Mutating a nanobody against an actinomycete 2'-5' RNA ligase

The target was a 2'-5' RNA ligase from Actinomycetes, with the sequence MSHAAEQAPIVVSARLDATAQEFFDTLRRRHFPADRLVVGAHLTLFHAIPGDALGEVLADLRDCVPSGPVTAPVRPPRSLGRGVAYDLDAPALVELHRRLRERWAPLLTRQDAQPLRPHVTVQNKVTPEQARRTLELLAAQERPAAAVSDGVEVWRYVGGPWEPVTTVEFG

The starting binder was a 115-residue nanobody, numbered sequentially along its chain: QVQLQESGGGLVQAGGSLRLSCAASGSDIDNGIMTWYRQAPGKQREWVATMYKNRPATYASSVEGRFTLSRDNAKNTVYLQMNSLKPEDTAVYYCNLFLDGEQYWGQGTQVTVSS

Modelled complex:
Amino acid sequence: MSHAAEQAPIVVSARLDATAQEFFDTLRRRHFPADRLVVGAHLTLFHAIPGDALGEVLADLRDCVPSGPVTAPVRPPRSLGRGVAYDLDAPALVELHRRLRERWAPLLTRQDAQPLRPHVTVQNKVTPEQARRTLELLAAQERPAAAVSDGVEVWRYVGGPWEPVTTVEFG
Amino acid sequence: QVQLQESGGGLVQAGGSLRLSCAASGSDIDNGIMTWYRQAPGKQREWVATMYKNRPATYASSVEGRFTLSRDNAKNTVYLQMNSLKPEDTAVYYCNLFLDGEQYWGQGTQVTVSS
């Protein structure tokens, strides 16, 4: 087995229940520019952890993940300026991120070192006018009352669709 | 507006060297992660190497020991020094900045290694 020479950057995201995931994926397919749509809807915890740290990442995730599923109310959609996202009220994910942020501090980019605001982006990279119209449309539509997260997913950022590595389950 | 421009590609014989540059404008390269990818005709884009601020760069196994990343923060530029080039290194090389949840790509620079 080759050592850690396969070391593309690591992405960590929260797994969402199938119903919430499909809701967000449907909106993302509809509203994200098709020529820029590479990955499905996601709640990112960390965007770019050094790829040679996979062993440390997996060990720390297993140590720090919540003891069971996390219920996260889904807030009304909000503007990103050039897109639209839904915030999720997920204190357990914020705390997970905070614990990992402390452990991984020398590894993190500036963006990953910021406190987590859990959210799922369904549109980005559009004009501000298109984002405003999408926000008005989505604010008038039903959304799930909550999403449930029961694990985190670990991926490699390989320049296209994310490549799966593993899932670390809560519990 | 973040923009990236690669340069330094060309035709070289096997065993030769090239240095690629990726110049960034519209953001400081230290604000995110700079990564090189490459794509050969008919193949999926593959990761080559990633530059980190406070940690040694990492490399794909196929290029480790032959390619070296460096940066010049005053010029907001990342370099990929490619030594001992092989025909299988032939590809369009792209730089990527991953910043604030967004990916920014250059237009690519062609590297062709003749046997």

The site consisted largely of target loops and neighboring strands and helices. The binder's CDR1 lay near target Thr109 and Arg110, CDR2 covered target Pro50 to Asp52, and CDR3 reached target His47, Asn124, Lys125 and Tyr157. Framework residues rested against target Gln7 to Pro9 and Tyr157 to Gly159. Binding was never measured; all structures and outcomes here were computed predictions. Each design was built on the best one so far, the incumbent, and compared with it.

1. The first design had arginine in place of Lys53, a CDR2 residue whose positive charge sat near target Arg110. Introduced into this binder, the mutation was predicted to be a neutral change for binding. The arginine only grazed target Leu108 and Arg110, and keeping the charge probably left the local balance much as it was. The starting design remained the incumbent.

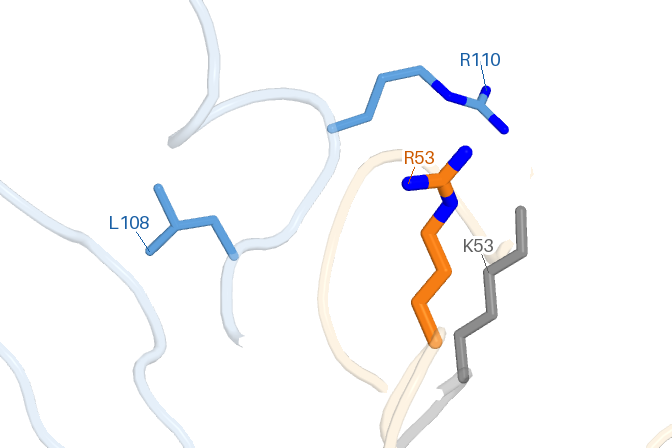
Arginine (orange) in place of binder Lys53 (gray), with target Leu108 and Arg110 (blue). The close-ups each come from a single predicted structure, whose polar contacts are dashed; the discussion ignores those that don't recur across predictions.

2. Valine went in place of Glu102 in CDR3, which had hydrogen-bonded to target Asn124 and formed a salt bridge with target Lys125. The mutation greatly weakened predicted binding and was dropped. The binder could no longer be placed reliably, plausibly because a valine side chain offers these polar partners no hydrogen bond.

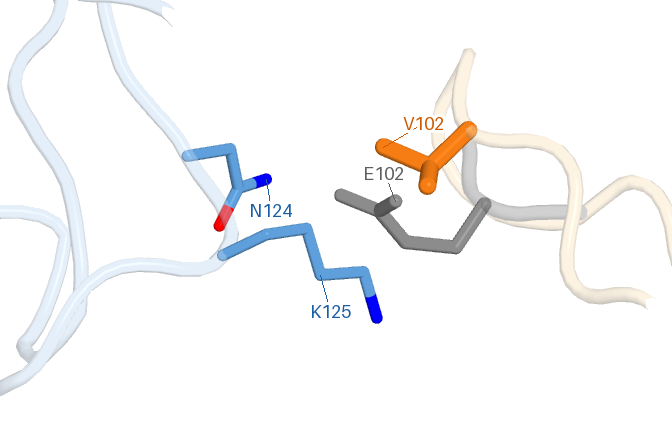
Valine in place of binder Glu102, with target Asn124 and Lys125.

3. This design combined lysine in place of Ile33, aspartate in place of Asn54, tyrosine in place of Asn96 and alanine in place of Gly101. Ile33 had rested on target Ala48 and Thr109, Asn96 had hydrogen-bonded to target Tyr157, and the others had made only glancing contact. As far as predicted binding went, the set was highly detrimental, and it was discarded. No dependable pose emerged. Crowding by the lysine or tyrosine was possible, but no single mutation could be blamed.

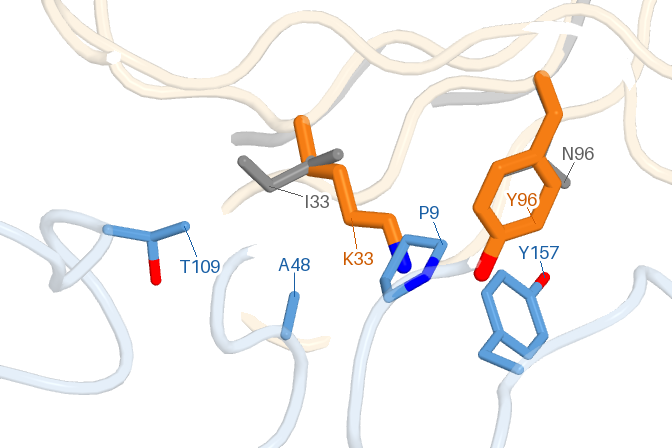
Lysine and tyrosine in place of binder Ile33 and Asn96, laid onto the earlier pose, with target Pro9, Ala48, Thr109 and Tyr157.

4. Next came tyrosine in place of Thr35, serine in place of Asp100 and leucine in place of Gln103. Thr35 had brushed target Pro9, the Asp100 backbone had hydrogen-bonded to target Gln111, and Gln103 had hydrogen-bonded to target Tyr157. Swapping these in was expected to leave a much weaker binder, so none was kept. The pose was uncertain, leaving added bulk at 35 and lost polarity at 103 as untested explanations.

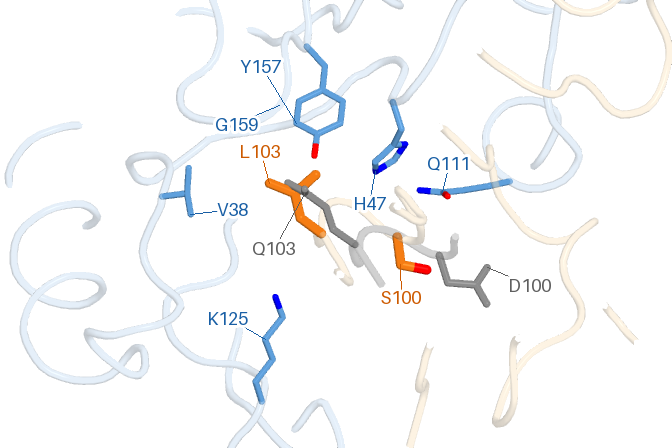
Leucine and serine in place of binder Gln103 and Asp100, with target His47, Gln111, Lys125 and Tyr157.

5. Leucine went in place of Arg55 in CDR2, which had lain against target Pro50 and Leu107 and formed a salt bridge with target Asp52. In this binder, the mutation was a major setback for predicted binding and was dropped. No clear pose remained. Leucine is hydrophobic enough to pack, so arginine's charge and reach were probably what was missed.

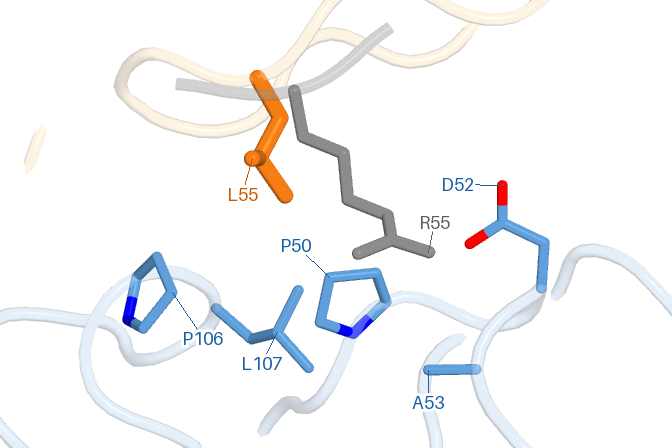
Leucine in place of binder Arg55, with target Pro50, Asp52 and Leu107.

6. Aspartate went in place of Gln103, which had both leaned on and hydrogen-bonded to target Tyr157. The mutation strengthened predicted binding, and this design became the incumbent. Asp103 kept that hydrogen bond and added one from its backbone to target Lys125, although binder Asn96 lost its own bond to target Tyr157. A short acidic side chain may have suited the neighborhood of the positive lysine.

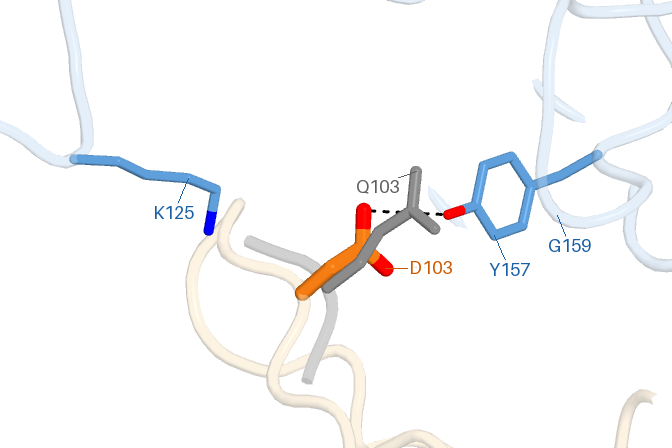
Aspartate in place of binder Gln103, with target Lys125, Tyr157 and Gly159.

7. This design had isoleucine in place of Tyr52, a CDR2 residue that had covered target Pro50 and hydrogen-bonded to the backbone of target Gly51. As far as modelled binding went, the mutation was severely detrimental, and it was rejected. The binder found no reliable position. Aromatic rings stack well on proline, and branched isoleucine probably could not supply that flat surface.

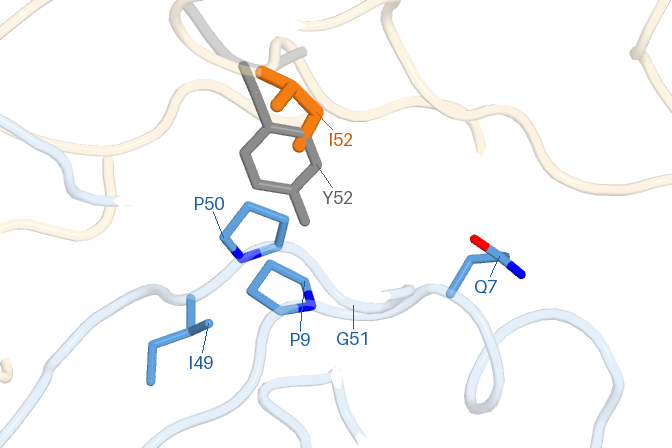
Isoleucine in place of binder Tyr52, with target Pro9, Ile49, Pro50 and Gly51.

8. Aspartate went in place of Asn31 in CDR1, which had rested against target Arg110. Swapping it in was predicted to leave a weaker binder, and the incumbent stood. Asp31 gained a salt bridge to target Arg110 and a backbone hydrogen bond with target Gln111. However, binder Ile33 left target Thr109, and binder Glu102 lost its bond to target Asn124. Losses elsewhere may thus have outweighed an attractive local charge pair.

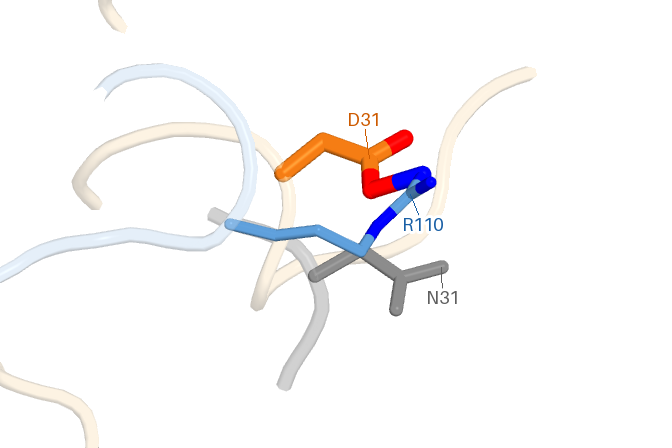
Aspartate in place of binder Asn31, with target Arg110.

9. Isoleucine went in place of Phe98 in CDR3, which had packed against target His47 and Ala48. Introduced here, it was a neutral change for computed binding and was not adopted. Ile98 leaned on target Tyr157 instead, suggesting that one packing contact could substitute for another and that the ring was dispensable.

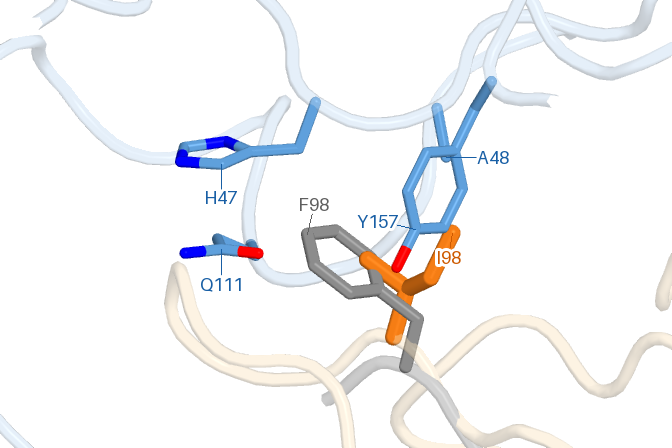
Isoleucine in place of binder Phe98, with target His47, Ala48 and Tyr157.

10. This design carried isoleucine in place of Thr58, leucine in place of Phe98, proline in place of Asp100 and asparagine in place of Asp103. Thr58 had touched target Gln7 and Asp52, Phe98 had met target His47 and Ala48, Asp100 had skimmed target Gln111, and Asp103 had bonded to target Lys125 and Tyr157. The mutations sharply weakened predicted binding and were discarded. Proline might have distorted CDR3, but with simultaneous changes and no trustworthy pose, the cause stayed unresolved.

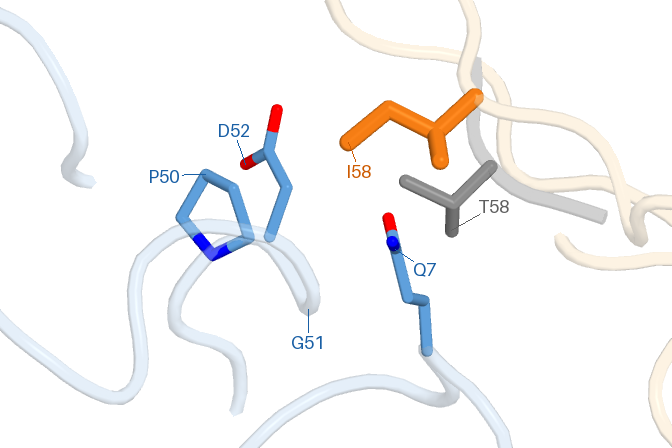
Isoleucine in place of binder Thr58, with target Gln7, Pro50, Gly51 and Asp52.

11. This design combined arginine in place of both Lys53 and Phe98 with aspartate in place of both Gly101 and Glu102. Lys53 had lacked a consistent partner, and Phe98 had met target His47 and Ala48. The Gly101 backbone had bonded to target Gln111, and Glu102 had engaged target Asn124 and Lys125. As far as predicted binding went, the set was beneficial, and it became the incumbent. Asp101 hydrogen-bonded to target Thr44, His47, His119 and Thr121, while Asp102 kept the bond to target Asn124. Arg98 reached target Tyr157 and the backbone of target His47. Arg53 sat near the like-charged target Arg110, which gained a salt bridge with binder Asp28. The polar network at 101 was a plausible contributor, though this design did not isolate it.

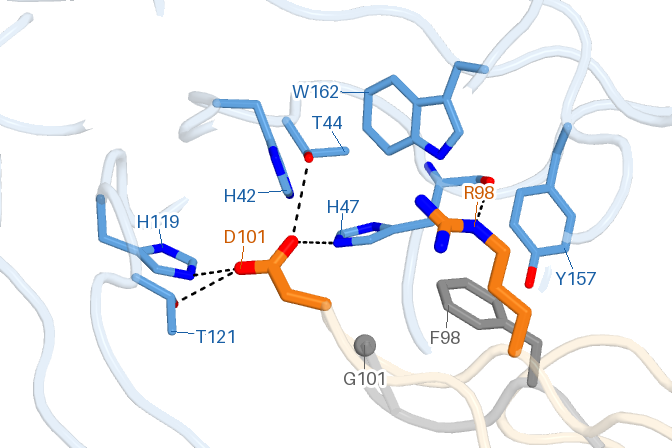
Aspartate and arginine in place of binder Gly101 and Phe98, with target Thr44, His47, His119, Thr121 and Tyr157.

12. Asparagine went in place of Asp101, the partner of those target histidines and threonines. Swapping it in was expected to leave a weaker binder, so aspartate stayed. Asn101 still bonded to target His47 and His119 but not to the threonines, and the bridge from binder Asp28 to target Arg110 disappeared. At this side-chain size, a carboxylate apparently served the polar cluster better than an amide.

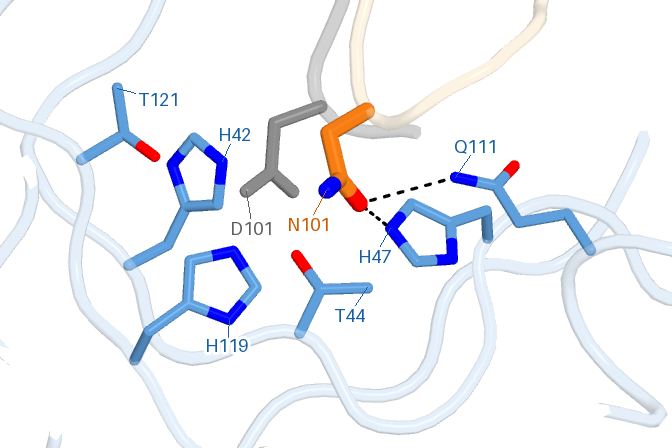
Asparagine in place of binder Asp101, with target Thr44, His47, His119 and Thr121.

13. Glutamate went in place of Tyr52, which had still contacted target Pro50 and Gly51. Introduced into this binder, it was a large setback for predicted binding and was rejected. Glu52 touched target Pro50 but made no bond to target Gly51, and binder Thr58 lost its bond to target Gln7. Together with the isoleucine result, this suggested a need for tyrosine's broad ring, and possibly its hydroxyl.

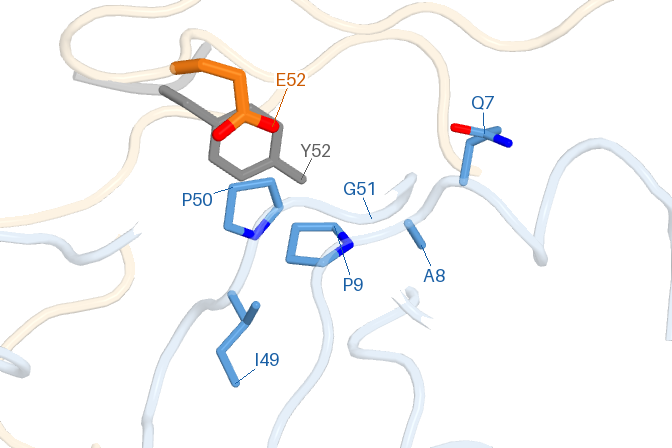
Glutamate in place of binder Tyr52, with target Gln7, Pro50 and Gly51.

14. Next came aspartate in place of Asn31, leucine in place of Thr58 and isoleucine in place of Arg98. Asn31 had only grazed target Thr109 to Gln111, Thr58 had bonded to the backbone of target Gln7, and Arg98 had contacted target His47 and Tyr157. The combination strengthened predicted binding and became the incumbent. Asp31 formed a salt bridge with target Arg110, Leu58 lay against target Gly51 and Asp52, and Ile98 and framework Tyr37 both packed against target Tyr157. Because Asp31 alone had hurt in design 8, either its effect depended on context or its companions outweighed it.

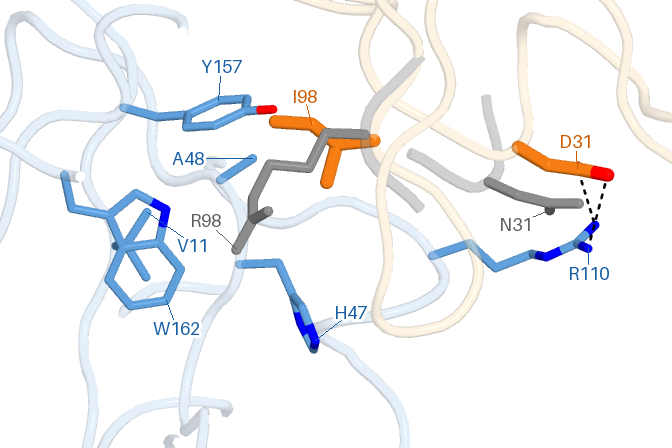
Isoleucine and aspartate in place of binder Arg98 and Asn31, with target His47, Ala48, Arg110 and Tyr157.

15. This design had methionine in place of Leu58, glycine in place of Asn96 and valine in place of Ile98. Leu58 had touched target Gly51 and Asp52, while Asn96 had hydrogen-bonded to target Tyr157 and Ile98 had leaned on it. For computed binding, the set was strongly detrimental, and it was dropped. Met58 and Val98 kept their predecessors' partners, but Gly96 made no lasting contact. Reduced support around target Tyr157 or a floppier CDR3 could have been responsible, though neither was tested separately.

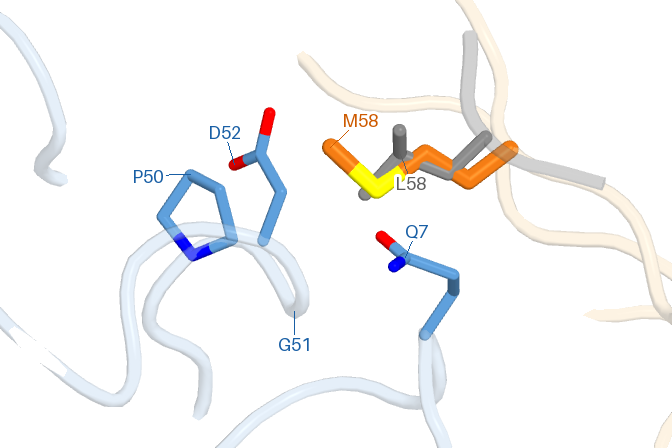
Methionine in place of binder Leu58, with target Gln7, Gly51 and Asp52.

16. Alanine went in place of Ile33 in CDR1, which had packed against target Ala48 and Thr109. Swapping it in was predicted to leave a stronger binder, and this design became the incumbent. Ala33 hardly reached those residues, but the backbones of binder Asp30 and Asp31 now hydrogen-bonded to those of target Arg110 and Gln111. Binder Asp100 also took over from Asp101 in bonding to target His47. The smaller side chain probably let CDR1 settle closer to the target.

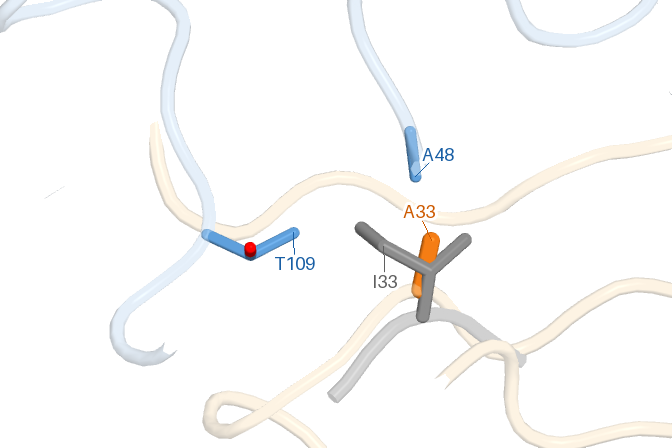
Alanine in place of binder Ile33, with target Ala48 and Thr109.

17. This design combined valine in place of Tyr59, tyrosine in place of Asp101 and histidine in place of Asp102. Tyr59 had lacked a stable contact, Asp101 had bonded to target His119, Thr121 and Asn124, and Asp102 to target Asn124. Introduced together, the mutations were a neutral change for predicted binding, and the incumbent stood. Val59 merely brushed target Gln7. Tyr101 bonded to target Arg78 and lay against target Leu80 and His119, while His102 preserved the bond to target Asn124. The tyrosine's new contacts may have offset those lost, so negative charge seemed not to be essential at 101 or 102.

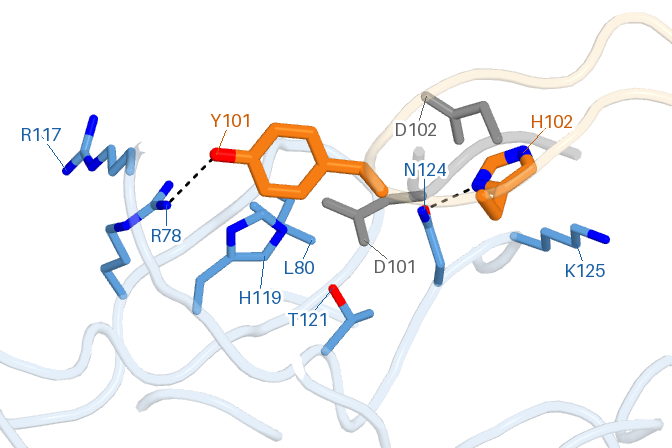
Tyrosine and histidine in place of binder Asp101 and Asp102, with target Arg78, Leu80, His119, Thr121, Asn124 and Lys125.

Design 16 was the best overall, with far stronger predicted binding than the start. It carried Asp31, Ala33, Arg53, Leu58, Ile98, Asp101, Asp102 and Asp103, giving the sequence QVQLQESGGGLVQAGGSLRLSCAASGSDIDDGAMTWYRQAPGKQREWVATMYRNRPALYASSVEGRFTLSRDNAKNTVYLQMNSLKPEDTAVYYCNLILDDDDYWGQGTQVTVSS

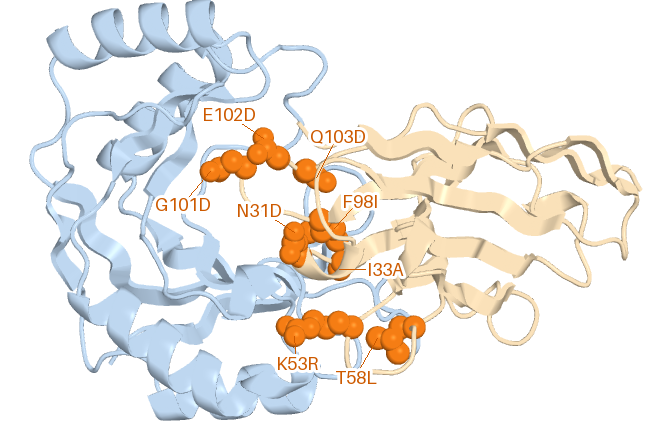
The final complex, with the target pale blue, the binder pale orange and side chains that differ from the start as orange spheres.

Against this target, the predictions favored a CDR2 anchored by tyrosine at 52 over target Pro50 and arginine at 55 beside target Asp52. In CDR3 they favored hydrogen-bonding side chains: aspartate at 101 facing target His119 and Thr121, with tyrosine tolerated in one combination; a polar residue at 102 for target Asn124; and aspartate at 103 near target Lys125 and Tyr157. In CDR1 they preferred a small residue at 33, with nearby aspartates surrounding target Arg110, although Asp31 was an improvement only as part of a set. Positions 53 and 98 were more permissive, and leucine was accommodated at 58. Framework Tyr37, Trp47 and Trp105 supplied aromatic packing but were never varied.

The predictions argued against isoleucine or glutamate at 52, aliphatic replacements at 55 or 102, and asparagine at 101. Replacing binder Asn96 or Asp100 also called for caution, since every design that did so fared much worse, though always with other mutations present.